Designing a minibinder for acyl carrier protein

Our target is acyl carrier protein from Streptomyces.

Here is the target sequence: MSAVQSTAREALTREAVTERLKQLLGELLEMEPSDLDDEVPLSAFGIDSMTSSVLVSGVEKWCGAQLESAGALGSLTLTEVADEVVALLRPLPERN

And here is the starting minibinder: SNMEREALRLLRELRRRAREVLREVERAKGEDKEEVFRIAREKIERIRESIKRILARGKPSRDQKGELKEIGEIYMRAQREIRRN

Modelled complex:
């Protein structure tokens, strides 16, 4: 048996996802992750369509699912993106 | 603080420059369009680099976040206009 959830991927919180997003975005924008504010829209960092596509691809690869906000990423904050990623990574299905 | 006030002043200047870039892009027509877009991209990049330096100095205040949001909206409009043409 194994503690499947504990070794490679921990239970993800908004905070942990936000930090990962900052690492990805910081690499793309050549900024320190700590300089990226959680509550500023991504467009304020000057993300163009190429950078946005790379970010979306990186997030989708990381979470193994498609990001519904991909087309509107520039209008979202890191917190808002992180909320979607957390929802995608949790195993519990959402019902409407 | 003097540094917070200076950062806010700089962001307001950058917003003004971004708005000017947007106007230039919106007015571009005909043979001059590609040159206008090339220059606009260079101006946008310089504005982005200035924003990076401001953010490296510390967490933005509420007023600074407001200016950044305005700049972001202007960027999205300018890039959309460039992409349409």
């Amino acid at each position: 048996m194994s503690a499947v959830q504990s070794t490679a991927r921990e239970a993800l919180t908004r905070e942990a996802v936000t930090e990962r997003l900052k690492q990805l975005l910081g690499e793309l924008l050549e900024m320190e992750p700590s300089d990226l504010d959680d509550e500023v829209p991504l467009s304020a960092f000057g993300i163009d369509s190429m950078t946005s596509s790379v970010l979306v691809s990186g997030v989708e690869k990381w979470c193994g699912a498609q990001l519904e906000s991909a087309g509107a990423l520039g209008s979202l904050t890191l917190t808002e993106v992180a909320d979607e990623v957390v929802a995608l990574l949790r195993p519990l299905p959402e019902r409407n | 603080s003097n540094m917070e006030r200076e950062a806010l002043r700089l962001l307001r200047e950058l917003r003004r420059r971004a708005r000017e870039v947007l106007r230039e892009v919106e007015r571009a027509k005909g043979e001059d369009k590609e040159e206008v877009f090339r220059i606009a991209r260079e101006k946008i990049e310089r504005i982005r680099e200035s924003i990076k330096r401001i953010l490296a100095r510390g967490k933005p205040s509420r007023d600074q976040k407001g200016e950044l949001k305005e700049i972001g909206e202007i960027y999205m409009r300018a890039q959309r206009e460039i992409r349409r043409n």

Every structure and binding outcome you will meet is a computational prediction, and none has been measured.

We begin with Q79D/R80Y, and the binder's interaction with the target is predicted to strengthen. Both mutations sit in helix 3. The aspartate lies against target D48, as the glutamine did, and neither residue at 80 makes steady contact. Binder R83 newly reaches target S49. An acid beside an acid is an odd way to improve, and the contacts don't settle which mutation helps. This becomes the current lead.

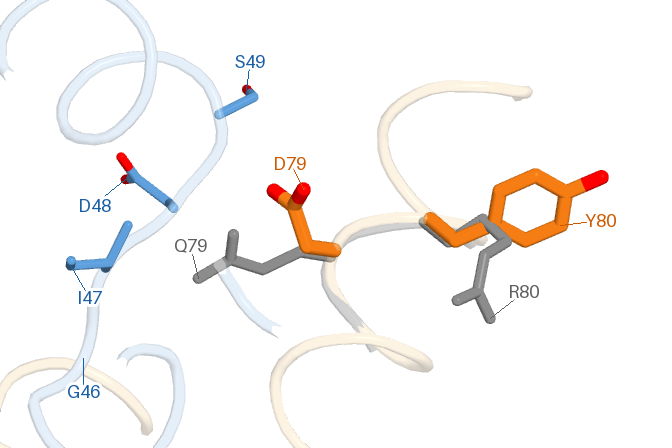
Q79D/R80Y beside target D48 and S49, with old side chains in gray, new ones in orange and target residues in blue. Throughout, dashed lines are the polar contacts of just the one model drawn; the text goes by what most predictions agree on, which may be fewer bonds.

Swapping in K69T/R83M, also in helix 3, is expected to give a stronger binder again. Threonine keeps the lysine's contact with target P41, while methionine only grazes target S49, where arginine rested. A compact side chain may suit the proline ring, but we can't separate the two mutations. Both go forward into the current lead.

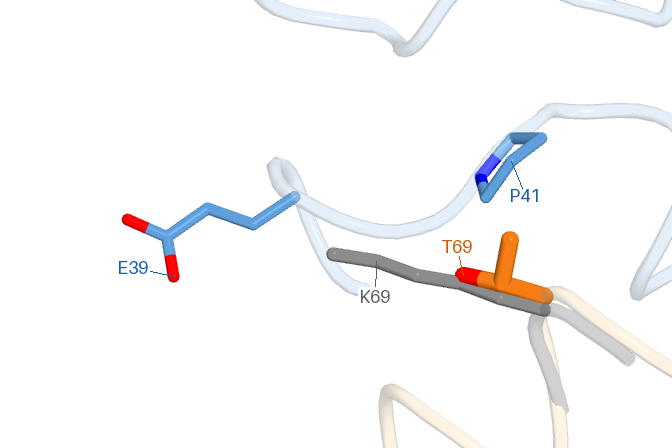
K69T with target E39 and P41.

If P60N/E73N is tested, it should come out far behind the current lead. In the loop between helices 2 and 3, asparagine replaces the proline's contact with target D37 with a hydrogen bond. Position 73 still just brushes target S43, and binder R48 loses target F45. Perhaps the proline's rigidity is worth more than a hydrogen bond.

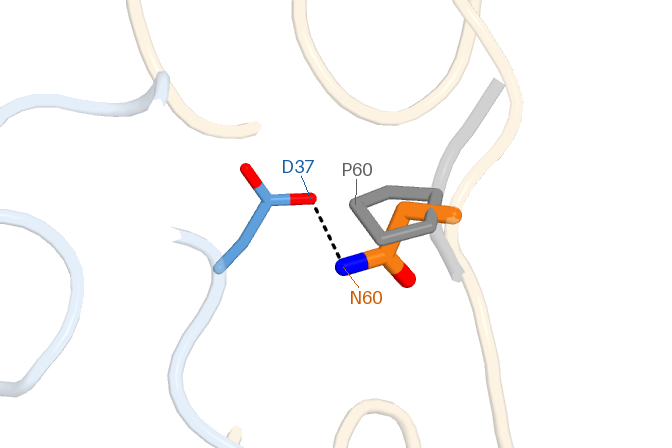
P60N with target D37.

The affinity of L55H/A56V/G72P is estimated to be much lower than the current lead's, and no reliable complex emerges. In helix 2, L55 lay against target F45 and A56 skimmed target D35. In helix 3, G72 made a backbone hydrogen bond to target S43. A proline in mid-helix and a polar ring at a greasy contact are both plausible culprits.

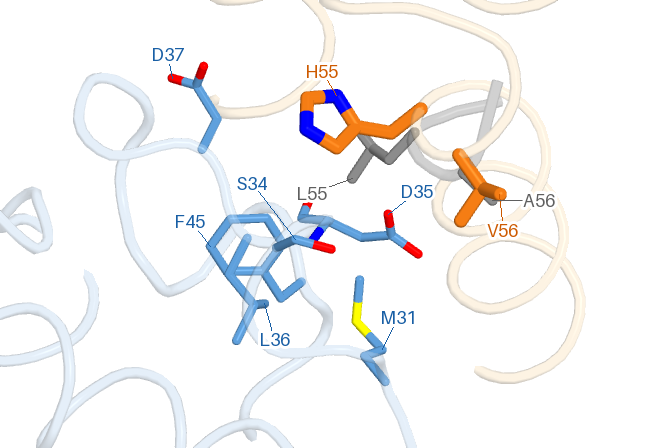
L55H/A56V laid onto the earlier design's pose, near target D35 and F45.

Once I51V/K65Y is introduced, predicted binding weakens sharply, and the placement becomes uncertain. I51, in helix 2, hardly reached target A44. K65, in helix 3, formed a salt bridge with target E39 and leaned on V40. Tyrosine can't supply that charge, though the valine may also contribute.

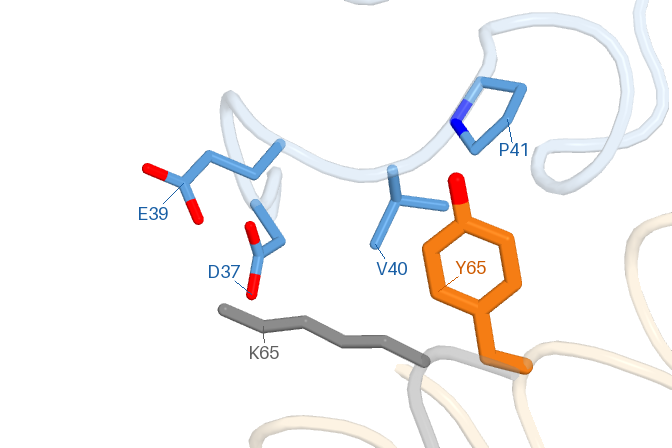
K65Y with target D37, E39 and V40.

Swapping in R48V/G72A should leave us with an about equally good binder. Valine, in helix 2, keeps the arginine's contacts with target F45 and G46 but gives up a hydrogen bond to the backbone of target L29. Alanine keeps the backbone bond to target S43 and nestles among P41, S43 and A44. Binder K65 also gains target D37. Gains and losses may cancel, and the current lead stays.

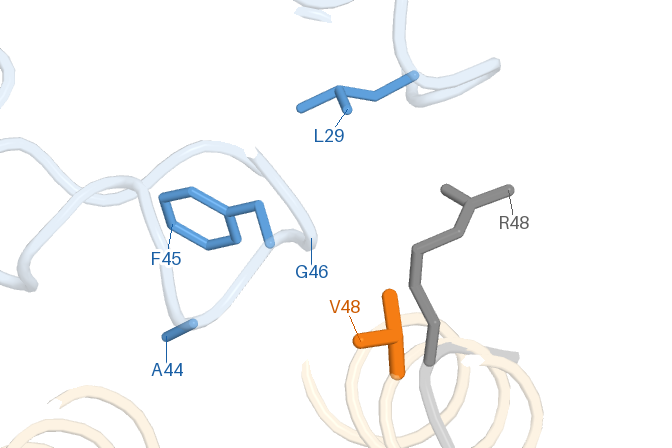
R48V with target L29, F45 and G46.

Now P60T/K65E, which is predicted to fall well behind, with no trustworthy pose. The loop proline that met target D37 is gone, and the lysine that paired with target E39 becomes an acid. Repulsion from that acidic stretch is a natural explanation, though we have also loosened the loop.

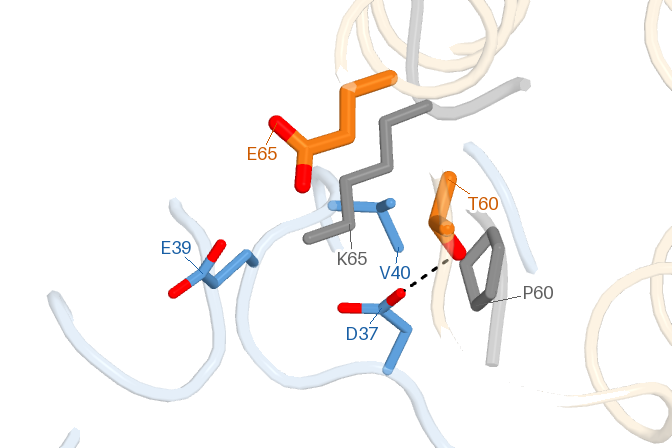
K65E/P60T with target D37, E39 and V40.

For L68I/T69S/G72W, estimated affinity is far lower, and the complex is unresolved. These helix 3 positions met target V40, P41 and S43, respectively. Remember that the binder's backbone comes close to the target at 72. Glycine and alanine fit there, but tryptophan probably has no room.

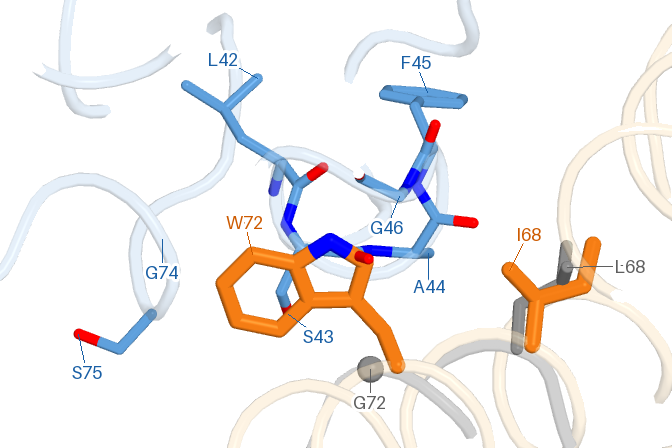
G72W/L68I laid onto the earlier design's pose, near target S43, A44 and F45.

With L68F/T69I/M83L, the modelled interaction weakens greatly, and no convincing arrangement is found. The contacts with target V40 and P41 are offered larger side chains, while 83 was only at the fringe of target S49. All three replacements are hydrophobic, so shape may matter more here than greasiness.

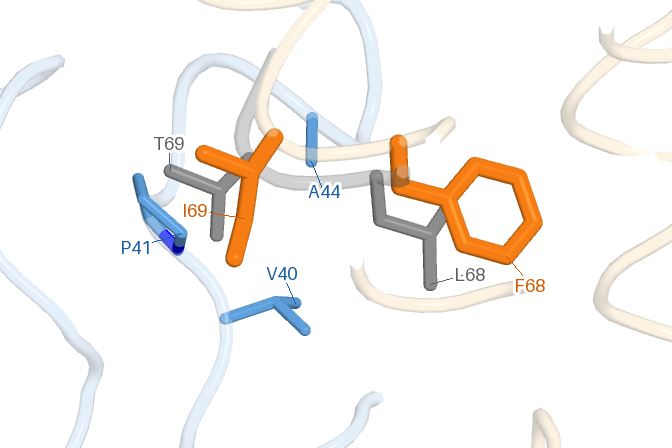
L68F/T69I with target V40, P41 and A44.

Swapping in R48K/T69I/D79N is expected to give a much weaker binder, again without a dependable pose. In the current lead, R48 meets target L29, F45 and G46, T69 meets P41, and D79 lies against D48 and hydrogen bonds to S49. T69I has now appeared in two steep declines, but never alone.

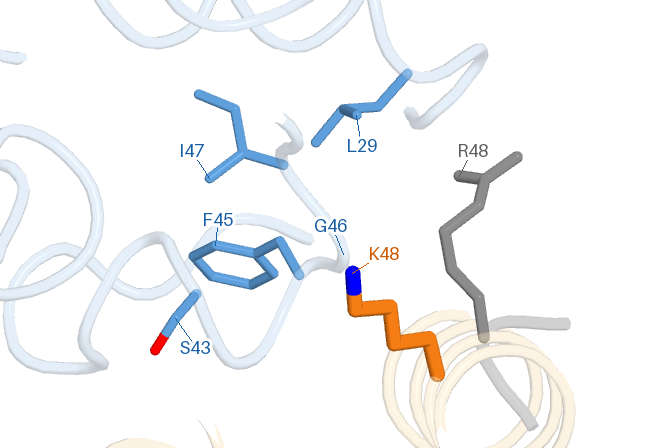
R48K with target L29, F45 and G46.

If A56S/G72A/D79W is tested, it should trail by a wide margin, and its position on the target is unclear. We saw alanine accommodated at 72, so suspicion falls on the others. A56 only skimmed target D35, whereas tryptophan replaces the small polar partner of target S49 with a bulky ring.

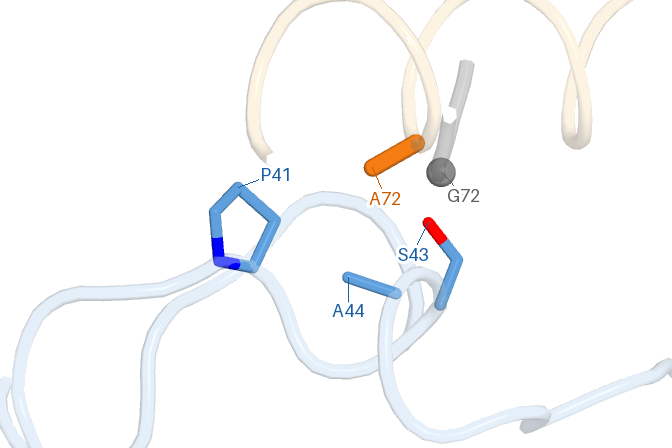
G72A with target P41, S43 and A44.

The K52Y/T69F variant's affinity is estimated to be far below the current lead's, with no credible docking. K52, in helix 2, hydrogen bonded to the backbone of target E30 and ran alongside M31. T69 met target P41. Either aromatic ring could crowd its site, and tyrosine lacks the lysine's flexible reach.

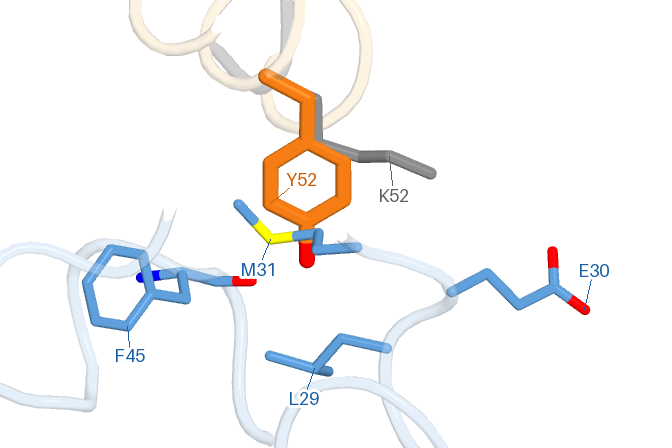
K52Y laid onto the earlier design's pose, near target L29, E30 and M31.

Once K59L/Y75R is introduced, predicted binding weakens. In the loop, leucine grazes target D37, as lysine did, and also S34. In helix 3, arginine keeps the tyrosine's contact with target G46 and adds a hydrogen bond to the backbone of S43. But binder R48 loses target F45, and binder L68 loses V40. The new bond apparently doesn't pay for that lost packing.

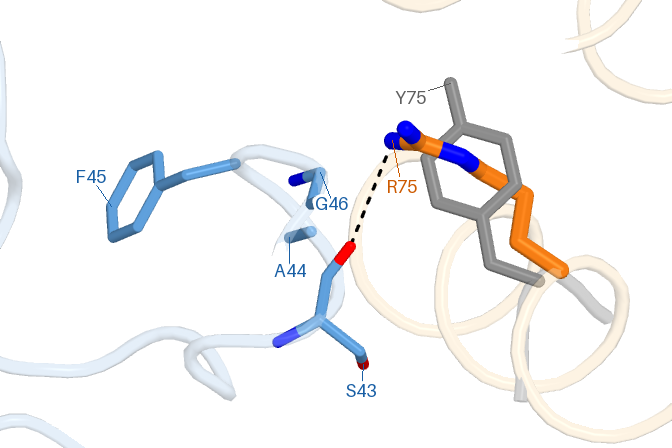
Y75R with target S43 and G46.

Swapping in L68K/E73P/D79H should leave a far weaker binder, and no pose can be trusted. We put a charge where leucine met target V40, a proline into helix 3 near target S43, and a ring in place of the aspartate that bonded to target S49. Any of these could be responsible.

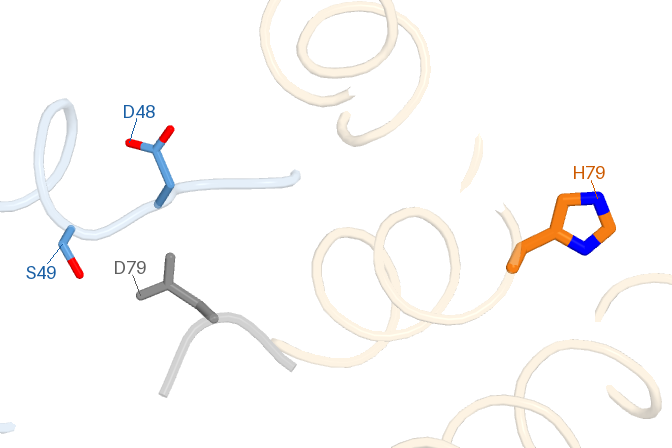
D79H laid onto the earlier design's pose, near target D48 and S49.

Next is L68I/D79L, predicted to land far behind, without a settled complex. Isoleucine branches closer to the backbone than leucine and may fit target V40 differently. Leucine at 79 can't make the side-chain hydrogen bond to target S49. We can't divide the loss between them.

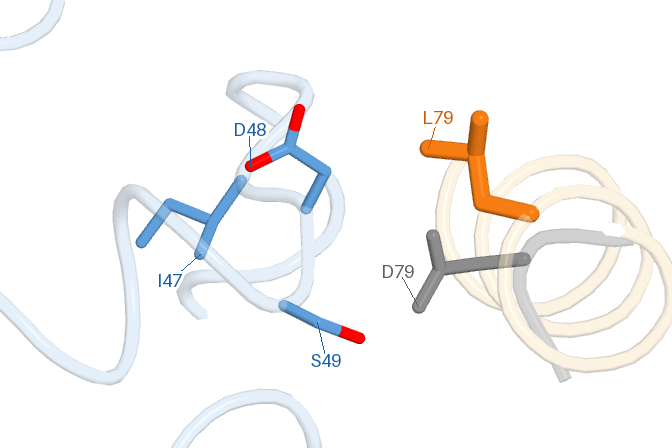
D79L laid onto the earlier design's pose, near target D48 and S49.

For R48K/M76R, estimated affinity is lower than the current lead's. Lysine gives up target L29 and F45, keeping G46 and bonding to its backbone. In helix 3, methionine spanned target S43, G74 and S75, but arginine holds only S43. Both positions lose contact, which plausibly explains the decline.

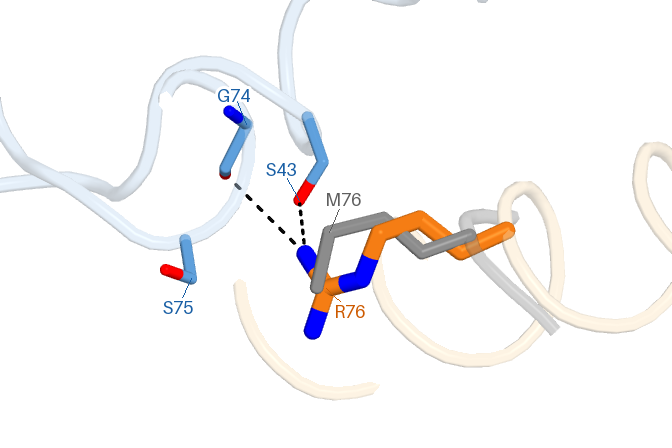
M76R with target S43, G74 and S75.

With I51V/A56G/K59R, the computed interaction weakens a great deal. Positions 51 and 56 keep their glancing contacts with target A44 and D35, and R59 even gains a salt bridge to target D37. The contacts don't explain this. Possibly the glycine and smaller valine destabilize helix 2.

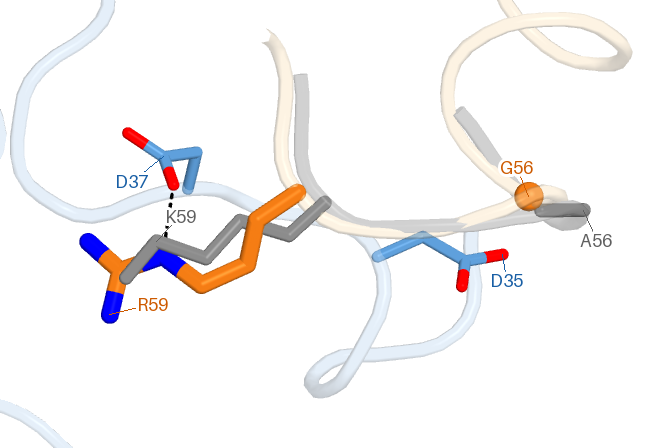
K59R/A56G with target D35 and D37.

Swapping in K52W/M76N/D79K is expected to leave a much weaker binder, with no reliable placement. We lose the lysine beside target E30 and M31, the methionine across target G74 and S75, and the aspartate at target S49. A positive charge near target D48 sounds attractive, but it doesn't rescue this combination.

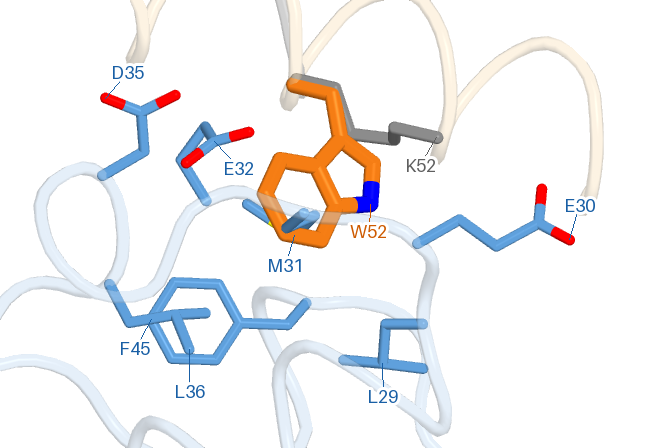
K52W laid onto the earlier design's pose, near target L29, E30 and M31.

If R48V/G72A/Y75F is tested, it should come out ahead of the current lead. V48 and A72 make the contacts we saw before. Phenylalanine rests on target S43 and A44, where tyrosine touched G46. Binder R41 gains a salt bridge to target D48 and binder K65 gains D37, while binder M76 lets go of S43. Since R48V/G72A alone was level, Y75F makes the difference in this background, perhaps because the ring settles better without its hydroxyl. We keep all three.

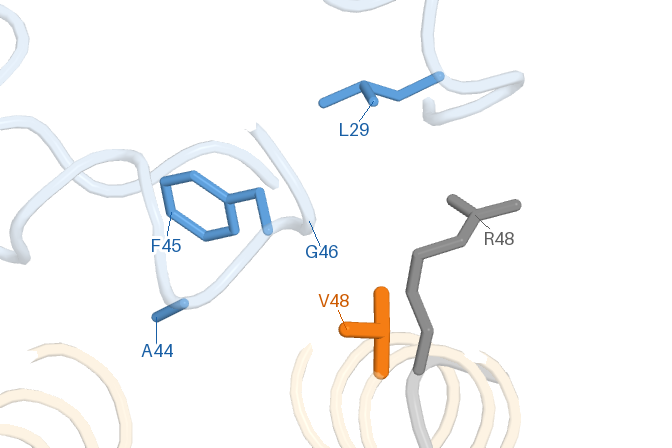
R48V with target L29, F45 and G46.

That gives us the best design overall, R48V/K69T/G72A/Y75F/M83 aside from nothing but the first trial's pair: in full, R48V/K69T/G72A/Y75F/Q79D/R80Y/R83M. It is predicted to bind far better than the start, with a confidently modelled interface.

Its sequence is: SNMEREALRLLRELRRRAREVLREVERAKGEDKEEVFRIAREKIERIVESIKRILARGKPSRDQKGELTEIAEIFMRADYEIMRN

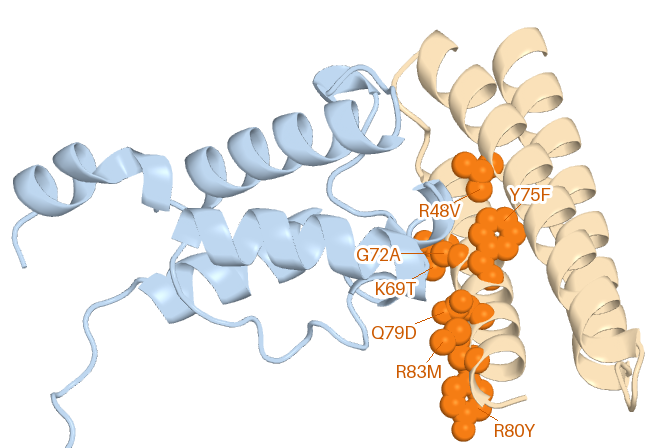
The whole final complex, with the target in pale blue, the binder in pale orange and side chains that differ from the start as orange spheres.

So what does this target want? The predictions favor close, mostly nonpolar packing from helices 2 and 3 across target V40 to G46. On the binder, that means V48 and L55 against target F45, L68 against V40, a compact T69 against P41, a small residue at 72 and phenylalanine at 75 against S43 and A44.

Around that center, they favor positive charges facing the target's acids, with binder K65 at D37 and E39 and binder R41 at D48. They also favor keeping binder K52 beside target L29 and M31, P60 in the loop, M76 at target S75 and D79 hydrogen bonded to target S49, despite the like charge of D48 nearby.

The predictions argue against prolines within helix 3, bulky rings at 52, 69 or 72, losing the positive charge at 65, and trading packing for an extra polar contact. Because the mutations came in groups, most of these preferences remain inferences about the individual positions.